# Designing a minibinder against bacterial flavodoxin

The target, a bacterial flavodoxin: MKTATVYYSYTGTTEKFVNEIKSRLNCDVIEIKPEKDIKGKGFKSLIAGGFKAMMKSSPQLMPYEFKADNYDLIIFASPVWAGAYAPAFRTFFKKEVIKNKKVSYLFTHRGGKGKTEKRFEEALAGNKILPGCDINAKNNDKENFLKLAEWIKSTVEG

The starting binder, 66 residues long: GEEAAEDPAMQAKEAKFAEKMAKQWALYDQAKKDGNPKEAKRAANKIEDLVYLFFMSVFGDEDDDN

The predicted pose of the binder on its target:
Amino acid sequence: MKTATVYYSYTGTTEKFVNEIKSRLNCDVIEIKPEKDIKGKGFKSLIAGGFKAMMKSSPQLMPYEFKADNYDLIIFASPVWAGAYAPAFRTFFKKEVIKNKKVSYLFTHRGGKGKTEKRFEEALAGNKILPGCDINAKNNDKENFLKLAEWIKSTVEG
Amino acid sequence: GEEAAEDPAMQAKEAKFAEKMAKQWALYDQAKKDGNPKEAKRAANKIEDLVYLFFMSVFGDEDDDN
Repeated sequence: MKTATVYYSYTGTTEKFVNEIKSRLNCDVIEIKPEKDIKGKGFKSLIAGGFKAMMKSSPQLMPYEFKADNYDLIIFASPVWAGAYAPAFRTFFKKEVIKNKKVSYLFTHRGGKGKTEKRFEEALAGNKILPGCDINAKNNDKENFLKLAEWIKSTVEG
Repeated sequence: GEEAAEDPAMQAKEAKFAEKMAKQWALYDQAKKDGNPKEAKRAANKIEDLVYLFFMSVFGDEDDDN
């Protein structure tokens, strides 16, 4: 069975856990990246009201290669912002038709996932939704990697 | 001049957030340039805390879709 992990990472926290998924599952890994993101030197280019507008936006994405038909399982990994997945996924889900797949999630947060799972499930209607994994990035890495490993074994590989 | 629909307290909050974020991103970028992973991680953690707390203060814990 073929698996893909599609992810967005802001400062590298989500990417760290995606790298662990890749090491255990031998999945294809696809990073989605806004053409203009709110980090580094690009942060100063935000216009008035930009932070609230950014959370509701569907930003243009850097080129990526993804064909849903190549995969049986697709894992979506995102930081949790305001109880939601990152805006890059709004664009991704508008562009990509994903139906009749197994899907799952990895959320990285700093105190709660809110309704992020519900929002992914709404965006991915028409698929078999497997239980996801949420990671509190404030916990130590050993605990987080153990939680990730247990989720992979019991849900992703099971 | 057209003004934002938001109150002045929210505008001040957004300005303060933007200032704190710009500072931490500058520290992060400098730490990466200097090859200092400890400081880069410290700045990254602060950036993530700022984003999490700001969006919780603006959108609440869990905002529903419109």

The site on the target combines hydrophobic side chains (Y10, F43, F51, M55, W81), the hydroxyl groups of T11 and T13, and a glycine-rich loop running from R110 to the lysine K115. The binder meets it with two helices. In helix 1, binder F17, M21 and W25 lie against target F51, F43 and Y10. In helix 2, binder E48 hydrogen-bonds to the target threonines and pairs with R110, while binder F54, F55, V58 and F59 cover the patch around target F51, K52 and M55.

Every structure and every effect on binding described here comes from computation, not experiment. Each round compares a variant with the working design, the best so far. Mutations always refer to the binder.

Round 1. Should G1D go into the working design? Prediction: it is optional, as binding seems unaffected. Position 1 is the binder's N-terminus, and neither glycine nor aspartate makes a lasting contact with the target. The added charge appears to have no partner, and the starting design stays in place.

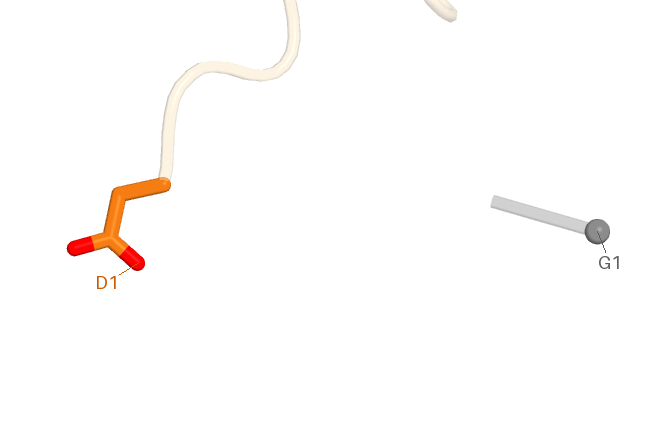
G1D, with the old binder laid onto the new pose and no target residue near enough to draw; close-ups show old side chains in gray, new ones in orange and target residues in blue. Dashes in these pictures mark polar contacts in a single prediction; the text goes by what most predictions agree on, which may be fewer bonds.

Round 2. With E48D, would the binder hold the target more firmly? Prediction: yes, more firmly. In helix 2, the glutamate hydrogen-bonds to target T11 and T13 and forms a salt bridge with R110. The aspartate keeps the hydrogen bonds and still rests against T11 and R110, though the salt bridge is absent from this model. A shorter side chain may hold its carboxylate at the threonines with less flexibility to give up. E48D enters the working design.

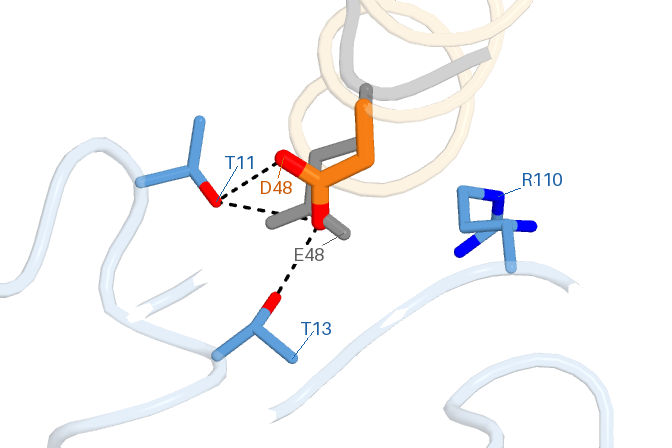
E48D beside target T11, T13 and R110.

Round 3. In the model, does A18F tighten or loosen the complex? Prediction: neither, to any clear degree. The helix 1 alanine only grazes target F43 and L46, whereas phenylalanine settles against F43, I47 and F51. However, binder W25 loses target F43 and binder V51 loses target F51, so the ring may simply trade one hydrophobic contact for another. The mutation is not adopted in this round.

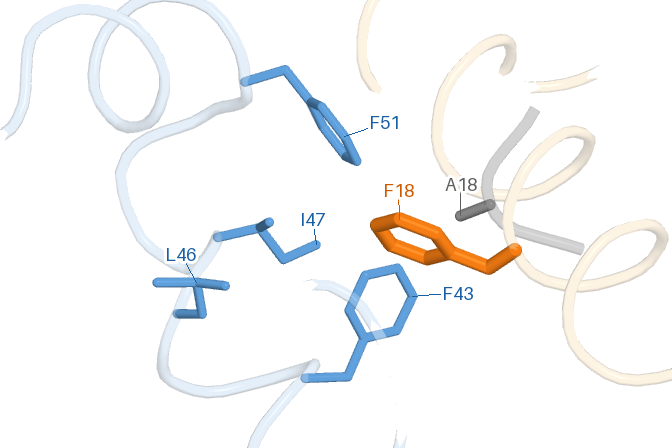
A18F with target F43, L46, I47 and F51.

Round 4. Is the N66H variant a poorer binder than the working design? Prediction: no, an equivalent one. At the C-terminus, asparagine brushes target K115 and histidine brushes G114. Neither engages the loop closely, which probably explains the indifference. The working design is unchanged.

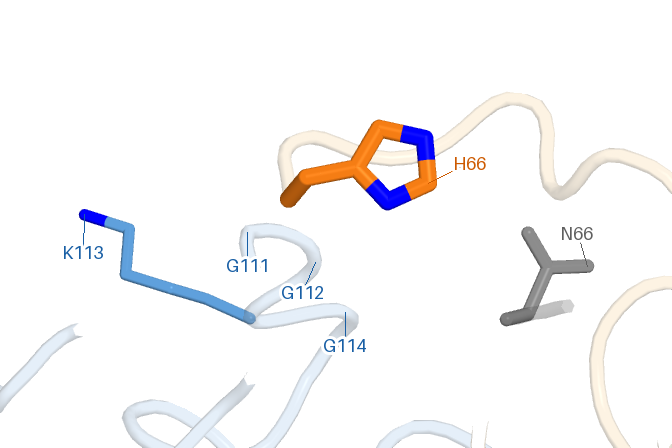
N66H near target G111, G112, K113 and G114, with the old binder laid onto the new pose.

Round 5. Suppose F17E and D65E are introduced together. What happens to binding? Prediction: it probably weakens. Binder F17 lies against target F51, and glutamate there makes no stable contact. At the end of helix 2, D65 has no steady partner and E65 only skims target R119. Binder M21 also loses target Y10. Replacing an aromatic contact with a charge is the likelier cause, although the mutations are not tested separately. Both are dropped.

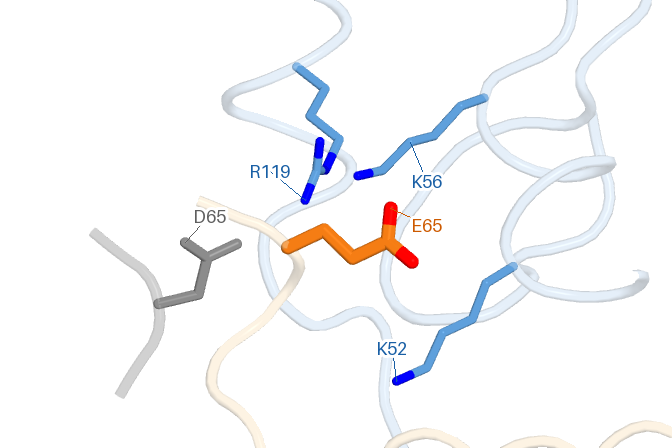
D65E with target K52, K56 and R119, the old binder laid onto the new pose.

Round 6. Do A18L, Y52W and D64S together weaken binding? Prediction: no, binding looks unaffected. Leucine at 18 makes fuller contact with target F43 than alanine does. In helix 2, tryptophan at 52 keeps the tyrosine's contacts with target R110 and G112 and adds G111, while S64 just reaches target K115, where D64 has no steady partner. Binder V51 loses target W81, perhaps offsetting these additions. None is kept.

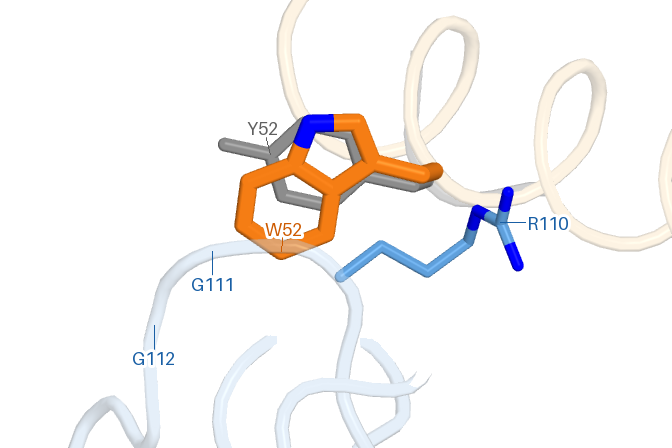
Y52W against target R110, G111 and G112.

Round 7. Should A18F and F55D go into the working design together? Prediction: yes, they seem to boost binding. Binder F18 now rests on target F43 and L46. In helix 2, F55 covers target M55, W81 and A82; the aspartate gives up W81, stays against M55 and hydrogen-bonds to the backbone of A82. Binder F54 also gains target K52 and M55. A small polar residue may suit this spot because the target offers a backbone partner. Since A18F alone is neutral, the gain seems to need F55D, either by itself or in combination. Both are carried forward.

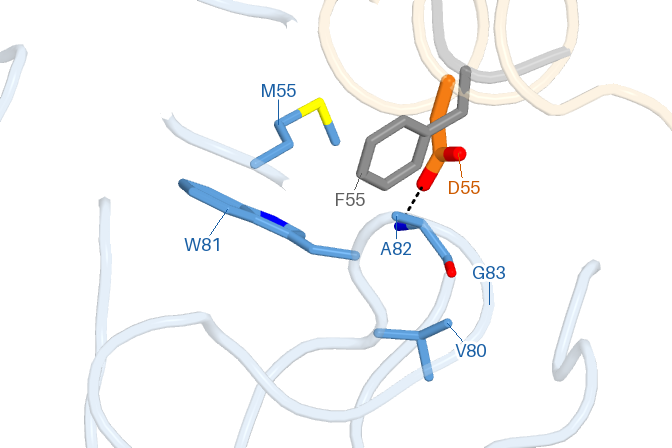
F55D with target M55, V80, W81, A82 and G83.

Round 8. With A44I, F54V and V58S, would the binder hold on more firmly? Prediction: no, much less firmly. All three lie in helix 2. Isoleucine at 44 improves on alanine's light contact with target T11. But where F54 spans target F51, K52 and M55, valine reaches only F51, and serine at 58 loses the valine's contact with target K52. The binder shifts on the target. Lost nonpolar coverage is a plausible cause, though no single mutation can be blamed. The set is discarded.

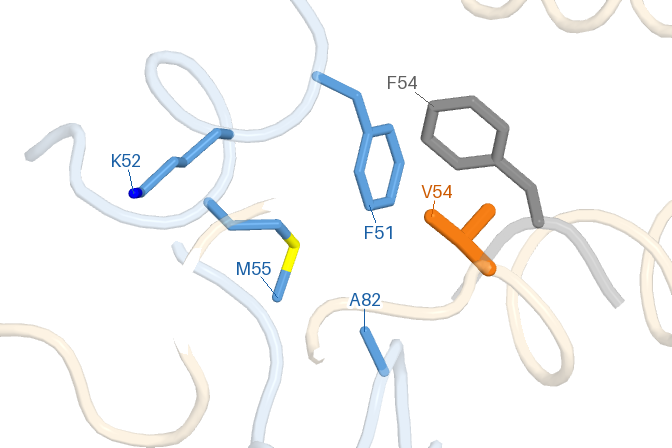
F54V with target F51, K52, M55 and A82.

Round 9. In the model, do F54Q and F59S tighten or loosen the complex? Prediction: they loosen it greatly. Glutamine at 54 retains only target F51. Further along helix 2, F59 lies across target K52, M55, K56 and A82, whereas serine scarcely reaches A82. Again the binder moves. The two rings probably help seat this helix by covering the methionine and the aliphatic stems of the lysines. Both phenylalanines stay.

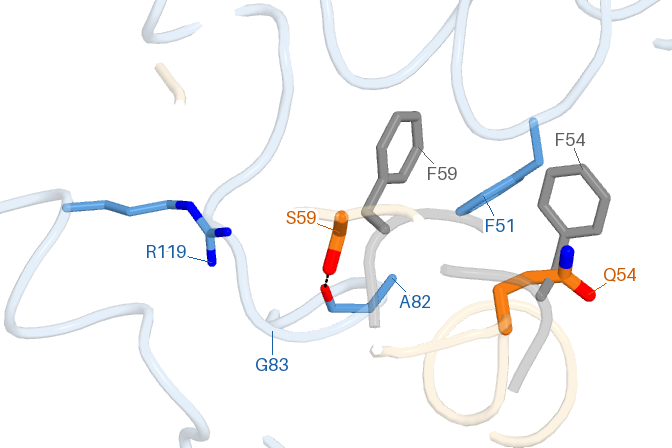
F59S and F54Q with target F51, A82, G83 and R119, the old binder laid onto the new pose.

Round 10. Is the variant with D48A and D55E a poorer binder than the working design? Prediction: yes, far poorer. Alanine at 48 still touches target R110 but cannot hydrogen-bond to T11 or T13. Glutamate at 55 keeps the backbone bond to target A82 and adds W81, while binder F54 loses target K52 and M55. The missing threonine bonds are an obvious suspect, but the longer acid may also disturb its neighbor. Both aspartates remain.

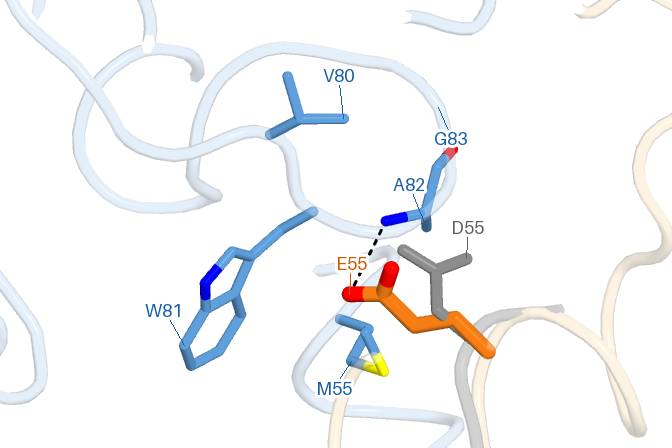
D55E with target M55, V80, W81, A82 and G83.

Round 11. Suppose F17M and A44L are introduced. What happens to binding? Prediction: it probably weakens. Methionine at 17 still contacts target F51, and leucine at 44 sits more fully against target T11 than alanine does. Elsewhere, binder W25 loses target F43 and binder K41 loses a salt bridge with target D141, although other contacts appear. A flexible methionine may be a poor substitute for a ring, but the contacts do not settle the cause. Neither mutation is kept.

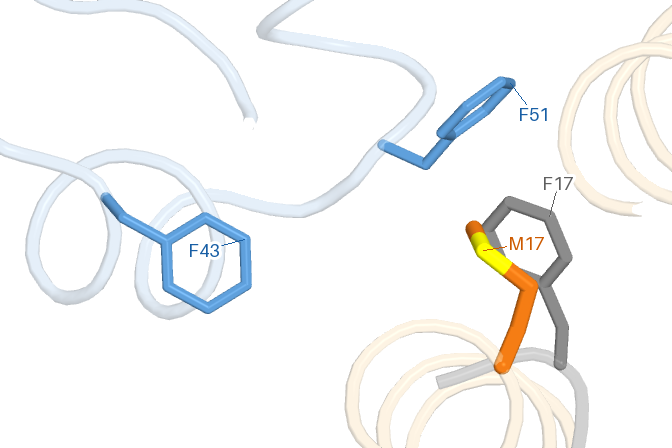
F17M with target F43 and F51.

Round 12. Do A22G and D29E weaken binding? Prediction: yes, severely. Both sit in helix 1, at the edge of the interface. A22 lightly touches target F43 and K44, glycine only F43, and either acid at 29 just skims target G40 and K41. Over in helix 2, binder D55 and F59 both lose target A82. The local contacts do not explain so large an effect, though glycine may destabilize the helix. The pair is dropped.

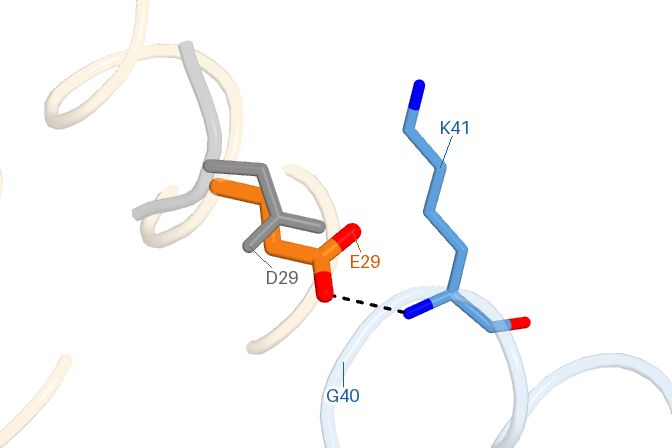
D29E near target G40 and K41.

Round 13. Should M21V and D55G go into the working design? Prediction: they are optional, as binding seems unaffected. Binder M21 lies against target Y10 and F43, while valine hardly reaches Y10. Glycine at 55 gives up target M55 and the backbone bond to A82. Binder V58 and F59 gain target F51, and binder Y52 bonds to the backbone of target G112, which may compensate. The aspartate is evidently not indispensable in this combination, but the working design stays as it is.

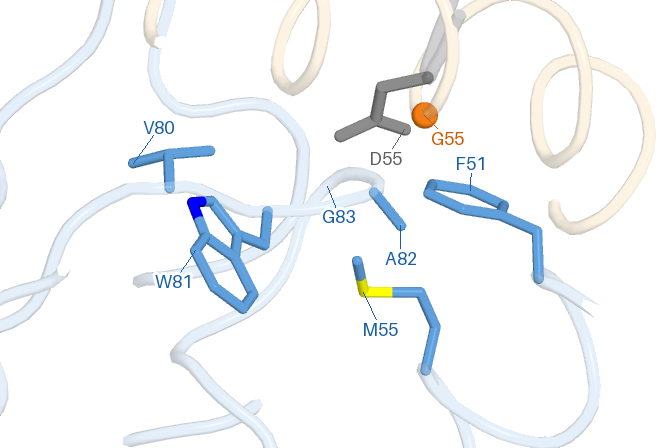
D55G with target F51, M55, V80, W81, A82 and G83.

Round 14. With A15R and A22Q, would the binder hold on more firmly? Prediction: yes, more firmly. Position 15, in helix 1, has no lasting target contact as either alanine or arginine. At 22, glutamine extends to lie against target F43 and K44, which alanine only grazes. Its length and polar tip plausibly suit this partly charged rim, although a contribution from the arginine cannot be excluded. Both join the working design.

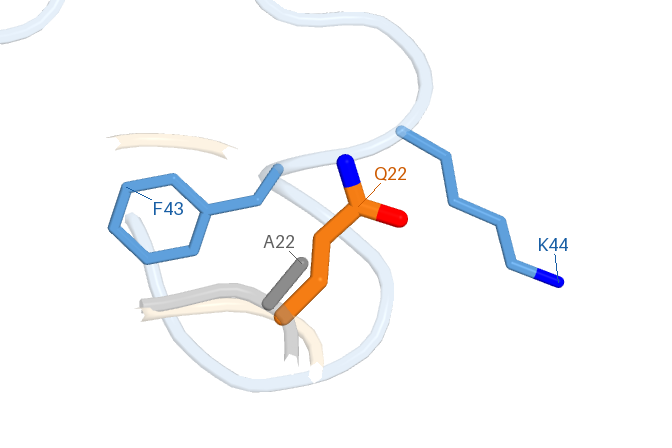
A22Q beside target F43 and K44.

Round 15. In the model, does M21V on its own tighten or loosen the complex? Prediction: it loosens it greatly. As before, valine loses target F43 and nearly loses Y10. This time the binder shifts, with its W25 leaving target F43 and its F54 leaving target M55. Methionine's reach seems to matter here. The same mutation is tolerated in round 13, so its cost apparently depends on D55G or on the changes since at 15 and 22. M21 stays.

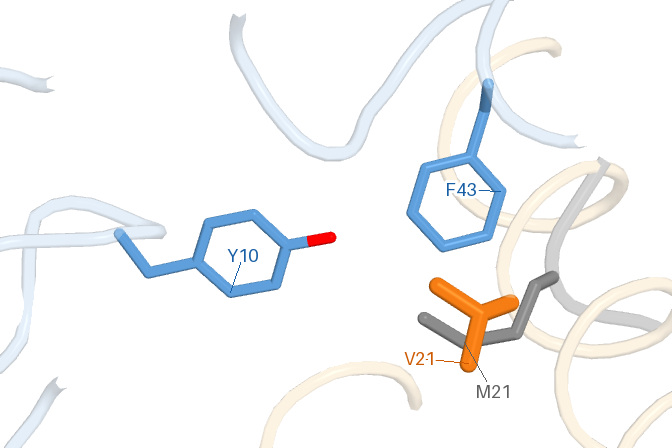
M21V with target Y10 and F43.

Round 16. Is the variant with D7Q, E19D and D63Y a poorer binder than the working design? Prediction: no, a better one. Position 7, in the N-terminal loop, and 19, in helix 1, make no stable target contact before or after. Late in helix 2, D63 only brushes target K115. Tyrosine there nestles among target V80, A82, G83, G112, K113 and G114 and hydrogen-bonds to the backbone of A82 and G83. Binder E62 also gains a salt bridge with target K56. A ring with a hydroxyl suits these backbone-rich loops, making D63Y the likeliest contributor, though it is not tested alone. All three are adopted.

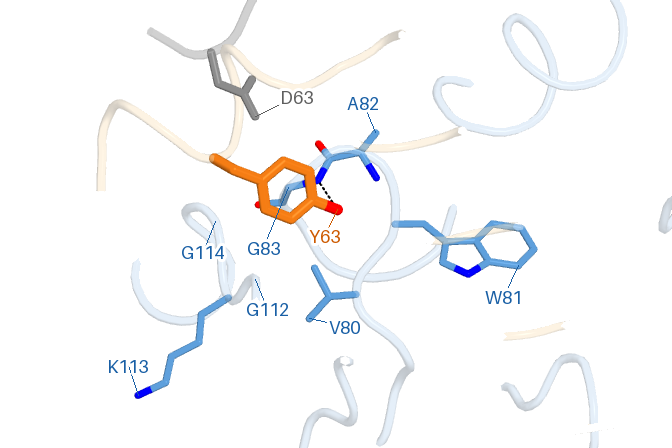
D63Y with target V80, W81, A82, G83, G112, K113 and G114, the old binder laid onto the new pose.

The best design overall carries D7Q, A15R, A18F, E19D, A22Q, E48D, F55D and D63Y. It is predicted to bind far better than the starting design, and its interface is modelled with confidence.

Its sequence: GEEAAEQPAMQAKERKFFDKMQKQWALYDQAKKDGNPKEAKRAANKIDDLVYLFDMSVFGDEYDDN

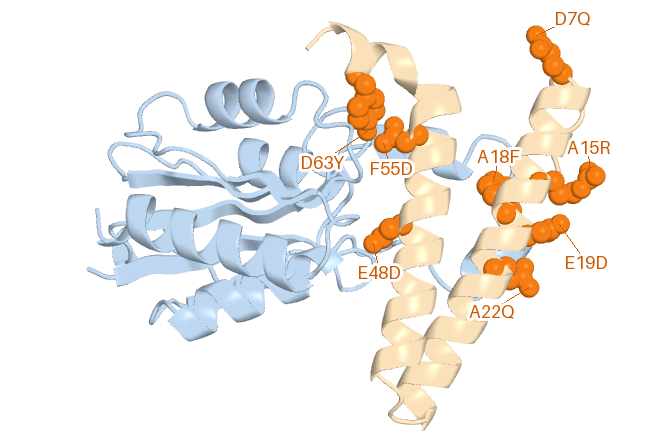
The whole final complex, with the target in pale blue, the binder in pale orange and side chains that differ from the start as orange spheres.

For this target, the predictions favor large nonpolar side chains over its hydrophobic surface. In helix 1, that means binder F17 against target F51, and binder M21 and W25 against target Y10 and F43, though W25 is never varied. In helix 2, it means binder F54 and F59 over target K52 and M55. Extra bulk at binder 18 brings no predicted gain by itself.

The predictions also favor well-placed polar groups: aspartate at binder 48 for target T11 and T13, and, with less certainty, aspartate at 55 and tyrosine at 63 for the target backbone around A82. Glutamine at binder 22 appears to suit the rim at target K44.

They disfavor variants that shrink binder 54 along with 58 or 59, replace the ring at 17, or remove the acid at 48 or the side chain at 22, although each of these changes comes with others. Valine at 21 is risky, and the mutations tried at the two chain termini offer no predicted benefit.